# Designing a minibinder against a *Novosphingobium* PilZ domain-containing protein

Target, a PilZ domain-containing protein from *Novosphingobium*: MSQDVFRPEMTAHSAPEVGQASGAELRGAPRFTLLVRSAKLIIDGREYLCVLRDASATGCKVRLFHPLPSYTSLALETSSGERFAMELMWNRDDHAGFRFFDMINVQRLLDDKCGLYAKRQIRLKTDAEAIVFANGQQIRAMMRDISQQGACIECPERLMLRQPVRIETVGFPPIYAKVVWRQQPRHGLVFDRGFLMEELAQNIAKMHEAQGSTPPGRFRAAC

Starting binder: DLEVNATRLKIDGEEVLRVNGYEIDVAAHDITLEPSDDDPDRVLVRLTEKATGDITVIPAPRVRR

Modelled complex:
Amino acid sequence: MSQDVFRPEMTAHSAPEVGQASGAELRGAPRFTLLVRSAKLIIDGREYLCVLRDASATGCKVRLFHPLPSYTSLALETSSGERFAMELMWNRDDHAGFRFFDMINVQRLLDDKCGLYAKRQIRLKTDAEAIVFANGQQIRAMMRDISQQGACIECPERLMLRQPVRIETVGFPPIYAKVVWRQQPRHGLVFDRGFLMEELAQNIAKMHEAQGSTPPGRFRAAC
Amino acid sequence: DLEVNATRLKIDGEEVLRVNGYEIDVAAHDITLEPSDDDPDRVLVRLTEKATGDITVIPAPRVRR
């Protein structure tokens, strides 16, 4: 039943034009021609990364890189920030099908404007504690968001532009980065080695799981 | 014509752009201006990190003539 009643509408995006690149035509937004469309799942207010496979006015199919967490509310978010509330219909292997509570305009979900964010530009809000190692010191910080290639951190110390740092935060291996912009207390970081989409999706899920897991007898701070 | 107030500085021999309280490593970024769909009195300063393509967007007040 699940597959027969869910018919994704396939919208032709800027079809992959591998090898069809002009420096001038790509300057404003680097076009990495990927057959994979990234999306956000918003699960009880926390942001997760998935791959959107198919969509229609009534539902979507995604690929997950981690088990779907238990949820009270669930939505799909486009790169424009619009959220479409939905419920799980089936989950098999690493794929899941969802039904939107209200019919949606699929073109808004797959719009070329939103396509500017279809590849590697999804930033996931984390609001997670981190330790920044810089200049032989350990600095308590908050990681406000993260992408495959960078993060925004807040810390009380003013870090220098181009300063190399190492970041430790739950769910992630040590992250090596440098400061490329700042607006105290915020610092924009670029990673020495970016994450693959699968790595980021799994590490984020581990981070959220750890933040939501409280050992018996311990009070957890709000995340 | 989109314009913002910005200051170019050199800090330790490196070019820095200061805009709306942000200090930006100019060598690391391609910097472009875009209109704000939500606020006609704002301009979006798009920072595209050259090595990775990572994008940060900074809102800034629009300068009008």

All structures and binding outcomes here are computer predictions, judged from a modelled interface rather than measured.

## Step 1: T52Q and I55Y

Together, T52Q and I55Y are predicted to be neutral, so the starting binder remains the parent sequence, the best so far. Q52 rests against target Q149 just as the threonine does. I55 only grazes target R123, whereas Y55 lies against target K119 and R120 and hydrogen-bonds to the R120 backbone. Meanwhile, binder D54 trades target Q149 for Q121, and target W181 loses its contact with binder L47 and its hydrogen bond with binder T56. Gains and losses may simply cancel.

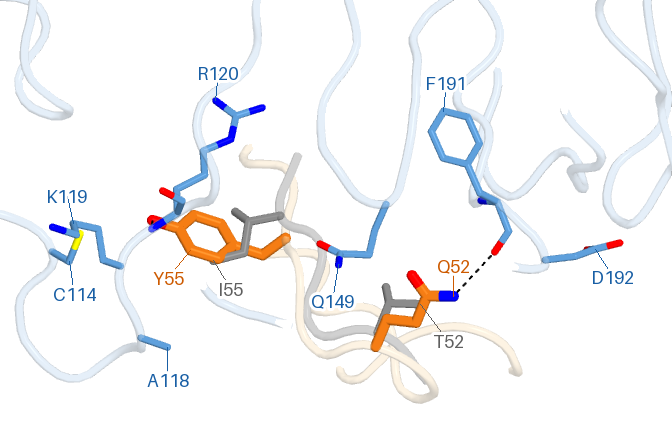
I55Y and T52Q near target K119, R120 and Q149, with old side chains in gray, new ones in orange and target residues in blue. Dashes in these pictures mark polar contacts in a single prediction; the text counts only contacts that most of the models share.

## Step 2: E23N and H29L

E23N with H29L is predicted to impair binding severely. In the parent sequence, E23 forms salt bridges with target R158 and R182 and pairs with the R182 backbone, while H29 leans on target V180. The variant cannot be placed reliably, so its contacts are unknown. Removing a negative charge beside these arginines is a plausible cause, though H29L may contribute.

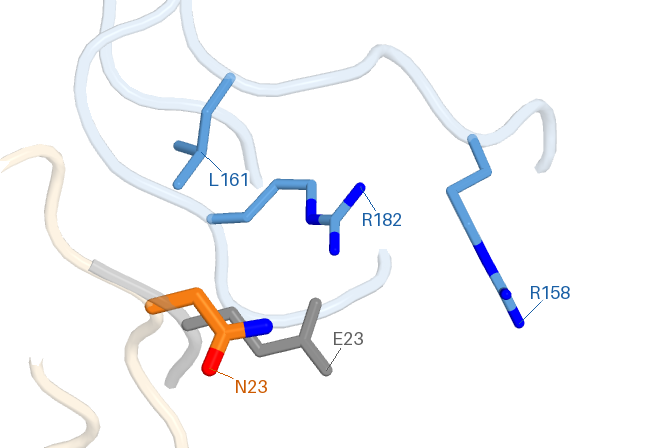
E23N beside target R158, L161 and R182.

## Step 3: R46V

R46V leaves predicted binding essentially unchanged and is not adopted. The arginine only brushes target Y117, and the valine makes no persistent contact. Binder D54 loses its hydrogen bond to target S147 at no evident cost. Position 46 looks peripheral.

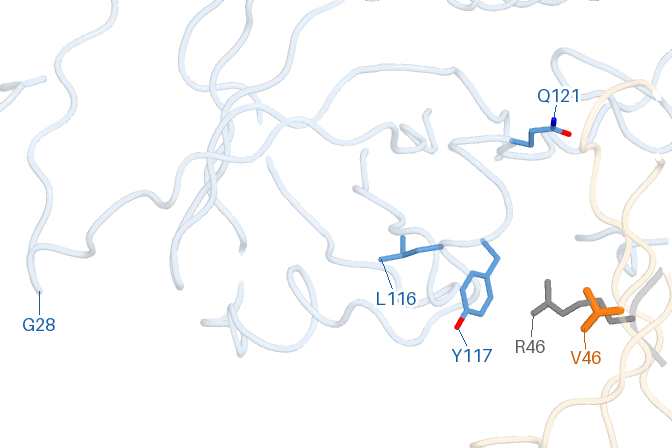
R46V near target L116, Y117 and Q121.

## Step 4: E23W and L47M

The E23W, L47M variant is predicted to bind more weakly, and we keep the parent sequence. Its placement is uncertain, so we can only reason from what is replaced. Tryptophan puts a bulky, neutral ring where a carboxylate engages target R158 and R182, while methionine substitutes a more flexible chain for the leucine against target W181. Either could be responsible.

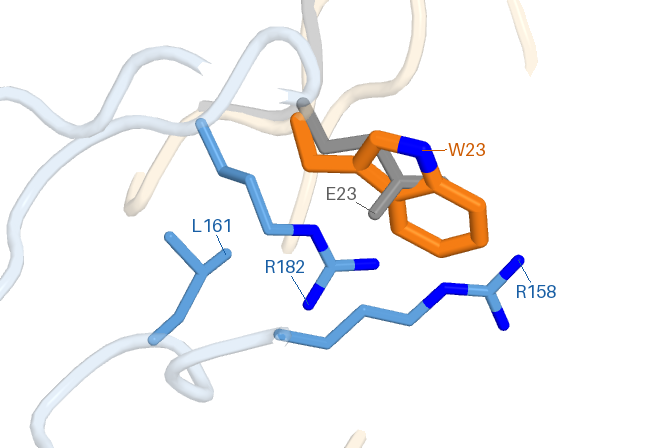
E23W with target R158, L161 and R182.

## Step 5: V16Y

V16Y is predicted to destabilize the complex and is dropped. V16, on the binder's second strand, makes a hydrophobic contact with target L161. There is no dependable model of the tyrosine complex, but a reasonable inference is that this spot suits a compact aliphatic group better than a large ring with a polar tip.

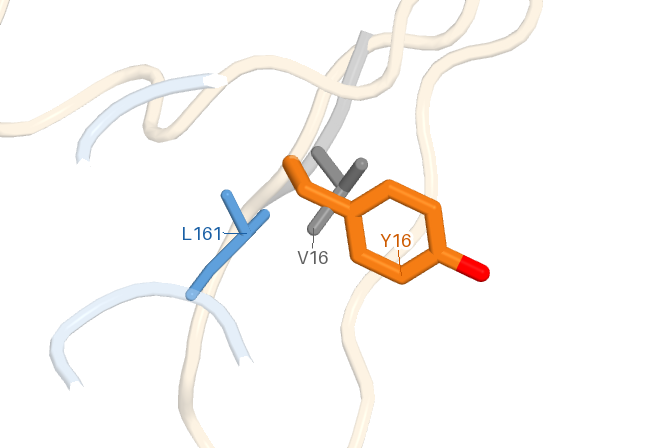
V16Y next to target L161.

## Step 6: Y22E and A28P

Combining Y22E and A28P is predicted to be strongly deleterious. Y22 lies against target W181 and Q183 and hydrogen-bonds to target R186, while A28 touches target V180 from a loop. Glutamate gives up the broad aromatic surface, and proline restricts the loop's backbone. With no trustworthy placement for the variant, we cannot separate these effects, and neither mutation is kept.

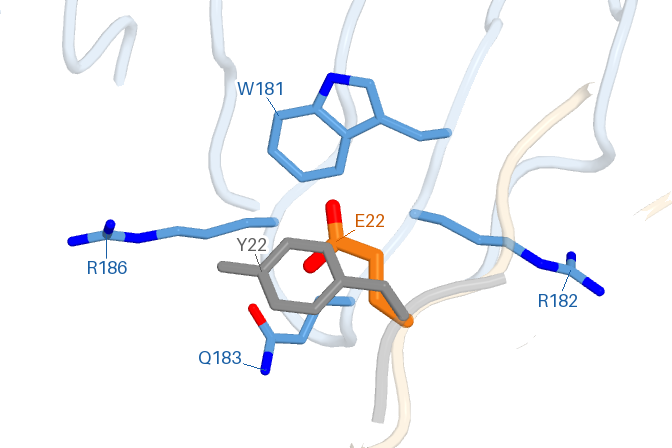
Y22E among target W181, R182, Q183 and R186.

## Step 7: E23D and R46K

E23D with R46K is inferior by the score, so the parent sequence stands. Both mutations conserve charge, yet the variant's position on the target becomes uncertain. Position 46, at the fringe near target Y117, has already tolerated valine, which points suspicion at E23D. Aspartate is one methylene shorter and may not reach target R158 and R182 as glutamate does.

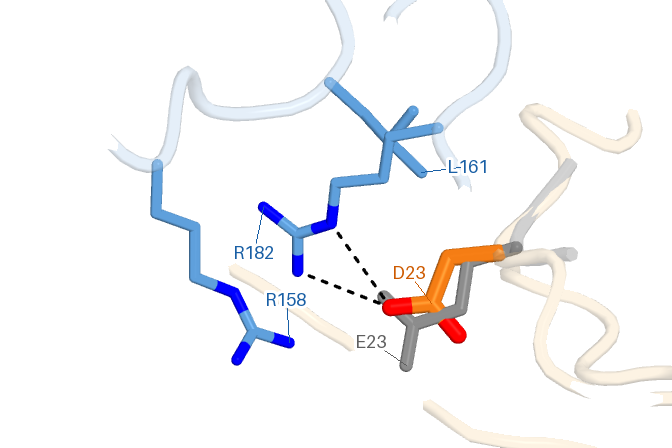
E23D facing target R158, L161 and R182.

## Step 8: R46V and D54E

R46V with D54E is predicted to improve binding, and this variant becomes the parent sequence. V46 again has no lasting contact. E54 does what the aspartate does, forming a salt bridge with target R123, hydrogen-bonding to S147 and resting against Q149. Binder L47 slips away from target W181.

Since R46V alone is neutral in step 3, D54E probably makes the difference, at least alongside V46. The longer chain may meet the same partners with better geometry, but the contacts themselves do not explain the gain.

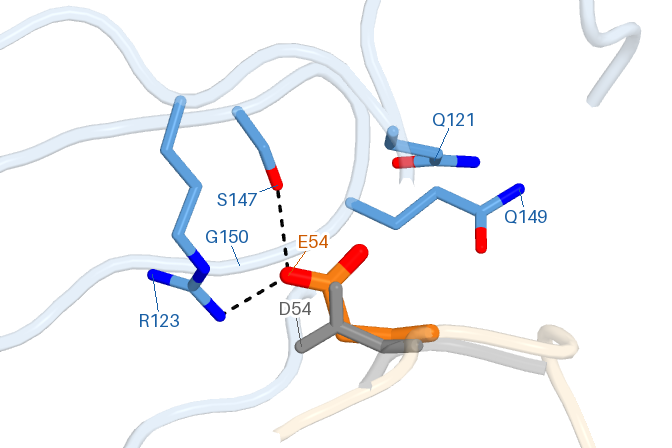
D54E with target R123, S147 and Q149.

## Step 9: E23I and V57E

A large loss of binding is predicted for E23I with V57E, and both are discarded. Isoleucine cannot form the salt bridges that E23 makes with target R158 and R182. V57 only skims target R120, and any benefit from an acid there cannot be judged because the variant has no reliable binding mode. The result fits a need for glutamate at 23 without isolating it.

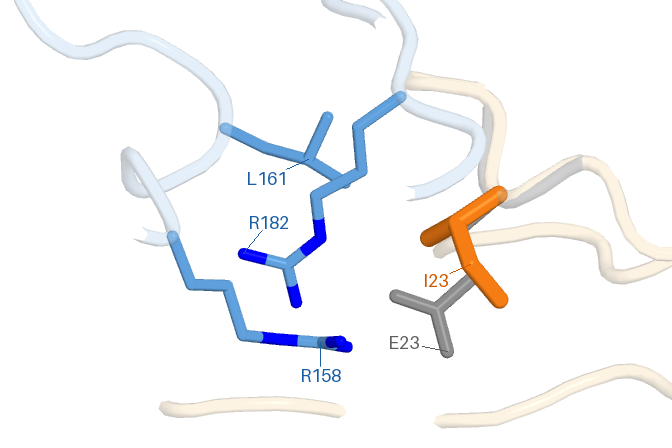
E23I near target R158, L161 and R182, with the variant laid onto the earlier design's pose.

## Step 10: N20H and A51R

N20H and A51R together are predicted to stabilize the complex greatly, and both enter the parent sequence. H20, like the asparagine, makes only glancing contact with target Q183. A51 has no steady partner, but R51 reaches from its loop to hydrogen-bond with the backbone of target F191. A long side chain ending in hydrogen-bond donors is well suited to finding exposed carbonyls.

The binder also shifts: L47 regains target W181, and E54 picks up target V190 as T52 lets go of it. R51 is the more visible change, but the benefit belongs to the pair and may owe something to this repositioning.

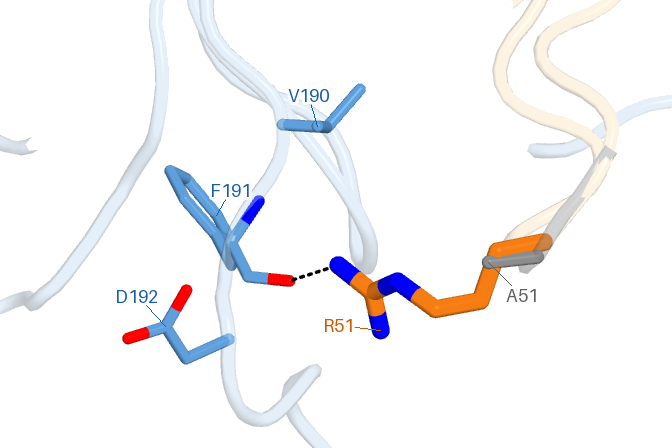
A51R beside target V190, F191 and D192.

## Step 11: I11E

With I11E, the binder is predicted to bind more tightly, giving a new parent sequence. The isoleucine, on the first strand, is scarcely in contact with target R182. Glutamate forms a salt bridge with that arginine, lies along target M160 and L161, and hydrogen-bonds to the L161 backbone. Its methylenes and charged tip appear to suit a patch where hydrophobic and basic residues meet. Binder D25 also gains contact with target L161, while binder E14 gives up its salt bridge with target R162.

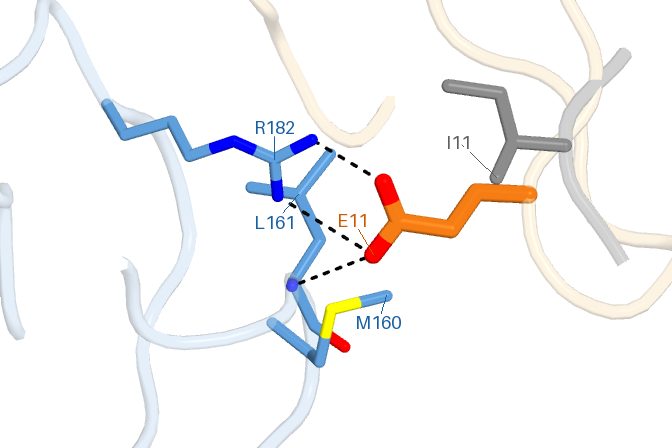
I11E against target M160, L161 and R182.

## Step 12: E11D and E23N

E11D with E23N is predicted to destabilize the complex substantially and is not carried forward. D11 forms salt bridges with target R158 and R182 but loses the glutamate's contacts with M160 and L161. N23 keeps only its backbone pairing with R182. Elsewhere, binder D12 meets target M160, E14 recovers its salt bridge with target R162, and D25 leaves target L161.

The arginines thus still have an acidic partner, which suggests that charge alone is insufficient. Side-chain length and placement probably matter too, though the two mutations share the outcome.

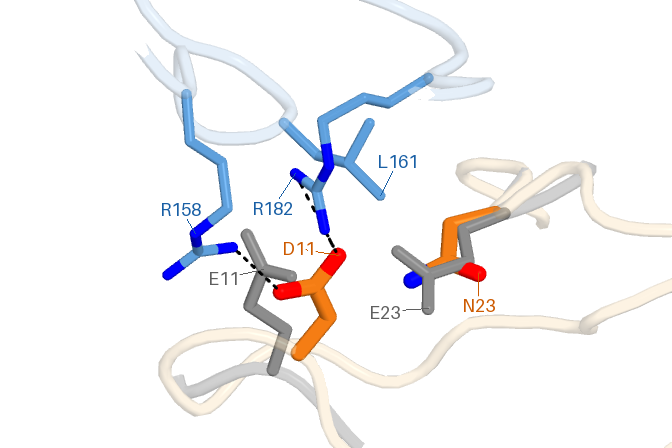
E23N and E11D near target R158, L161 and R182, with the old binder laid onto the new pose.

## Step 13: E14P

E14P is predicted to be deleterious, and the glutamate stays. Proline preserves the contact with target R162, but binder E11 loses its hold on target M160 and L161, including the hydrogen bond to the backbone. Proline lacks an amide hydrogen and fits poorly in most strands, so it may distort the turn and strands that present E11.

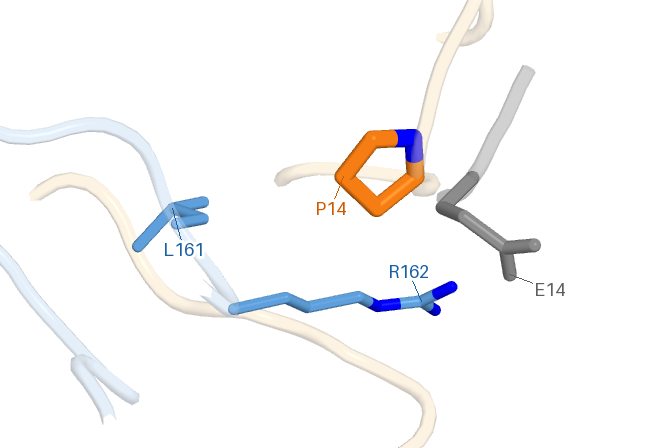
E14P next to target L161 and R162.

## Step 14: L47I and R51Y

The variant carrying L47I and R51Y is predicted to bind much more weakly and is set aside. I47 still touches target W181. In the parent sequence, R51 now hydrogen-bonds to the backbone of both target F191 and D192, whereas Y51 finds no stable partner. That loss is the likelier explanation and agrees with step 10, although isoleucine's different branching could also matter.

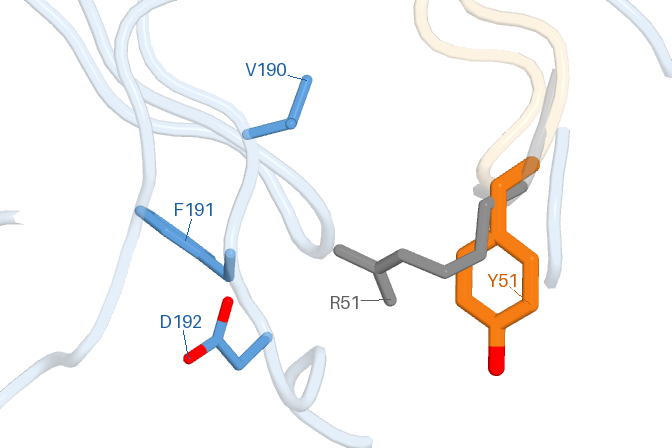
R51Y near target V190, F191 and D192.

## Step 15: V46I

V46I is predicted to be neutral, and the parent sequence is retained. The valine has by now settled against target Y117, while isoleucine makes no consistent contact. As in step 3, predicted binding seems to depend little on this position.

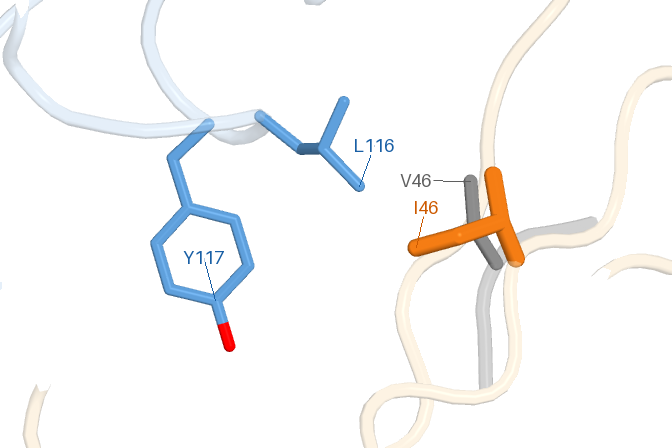
V46I beside target L116 and Y117.

## The final design

The best design comes from step 11 and carries I11E, N20H, R46V, A51R and D54E. It is far superior to the starting binder by the score, and its interface is modelled with confidence.

Final binder: DLEVNATRLKEDGEEVLRVHGYEIDVAAHDITLEPSDDDPDRVLVVLTEKRTGEITVIPAPRVRR

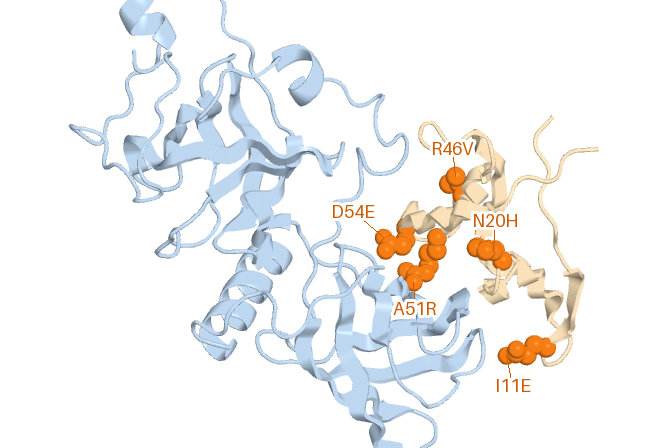
The whole final complex, with the target in pale blue, the binder in pale orange and side chains that differ from the start as orange spheres.

## What this target wants from a binder

The predictions favor a binder strand running along target V180 to R182, held by backbone hydrogen bonds from binder E23 and D25, with acids facing the nearby arginines. Glutamate is preferred at 23, opposite target R158 and R182: every replacement impairs predicted binding, though each comes with a second mutation. D25 pairs with target R162. Glutamate is also favored at 11, where it spans target M160, L161 and R182, and probably at 54, facing target R123 and S147.

Around these charges, the models favor a compact hydrophobic residue at 16 against target L161. They place binder Y22, L47 and T56 around target W181, H29 against target V180 and E49 against target V190, though none of these is tested alone. At 51 they favor arginine, a long hydrogen-bond donor that reaches the backbone of target F191 and D192. Position 46 is tolerant, and changing 52 and 55 together makes little difference.

The predictions argue against tyrosine at 16 and proline at 14. On the evidence of paired mutations, they also disfavor shortening the glutamate at 11, shortening or neutralizing the one at 23, replacing R51 with tyrosine, and combining an acid at 22 with proline at 28.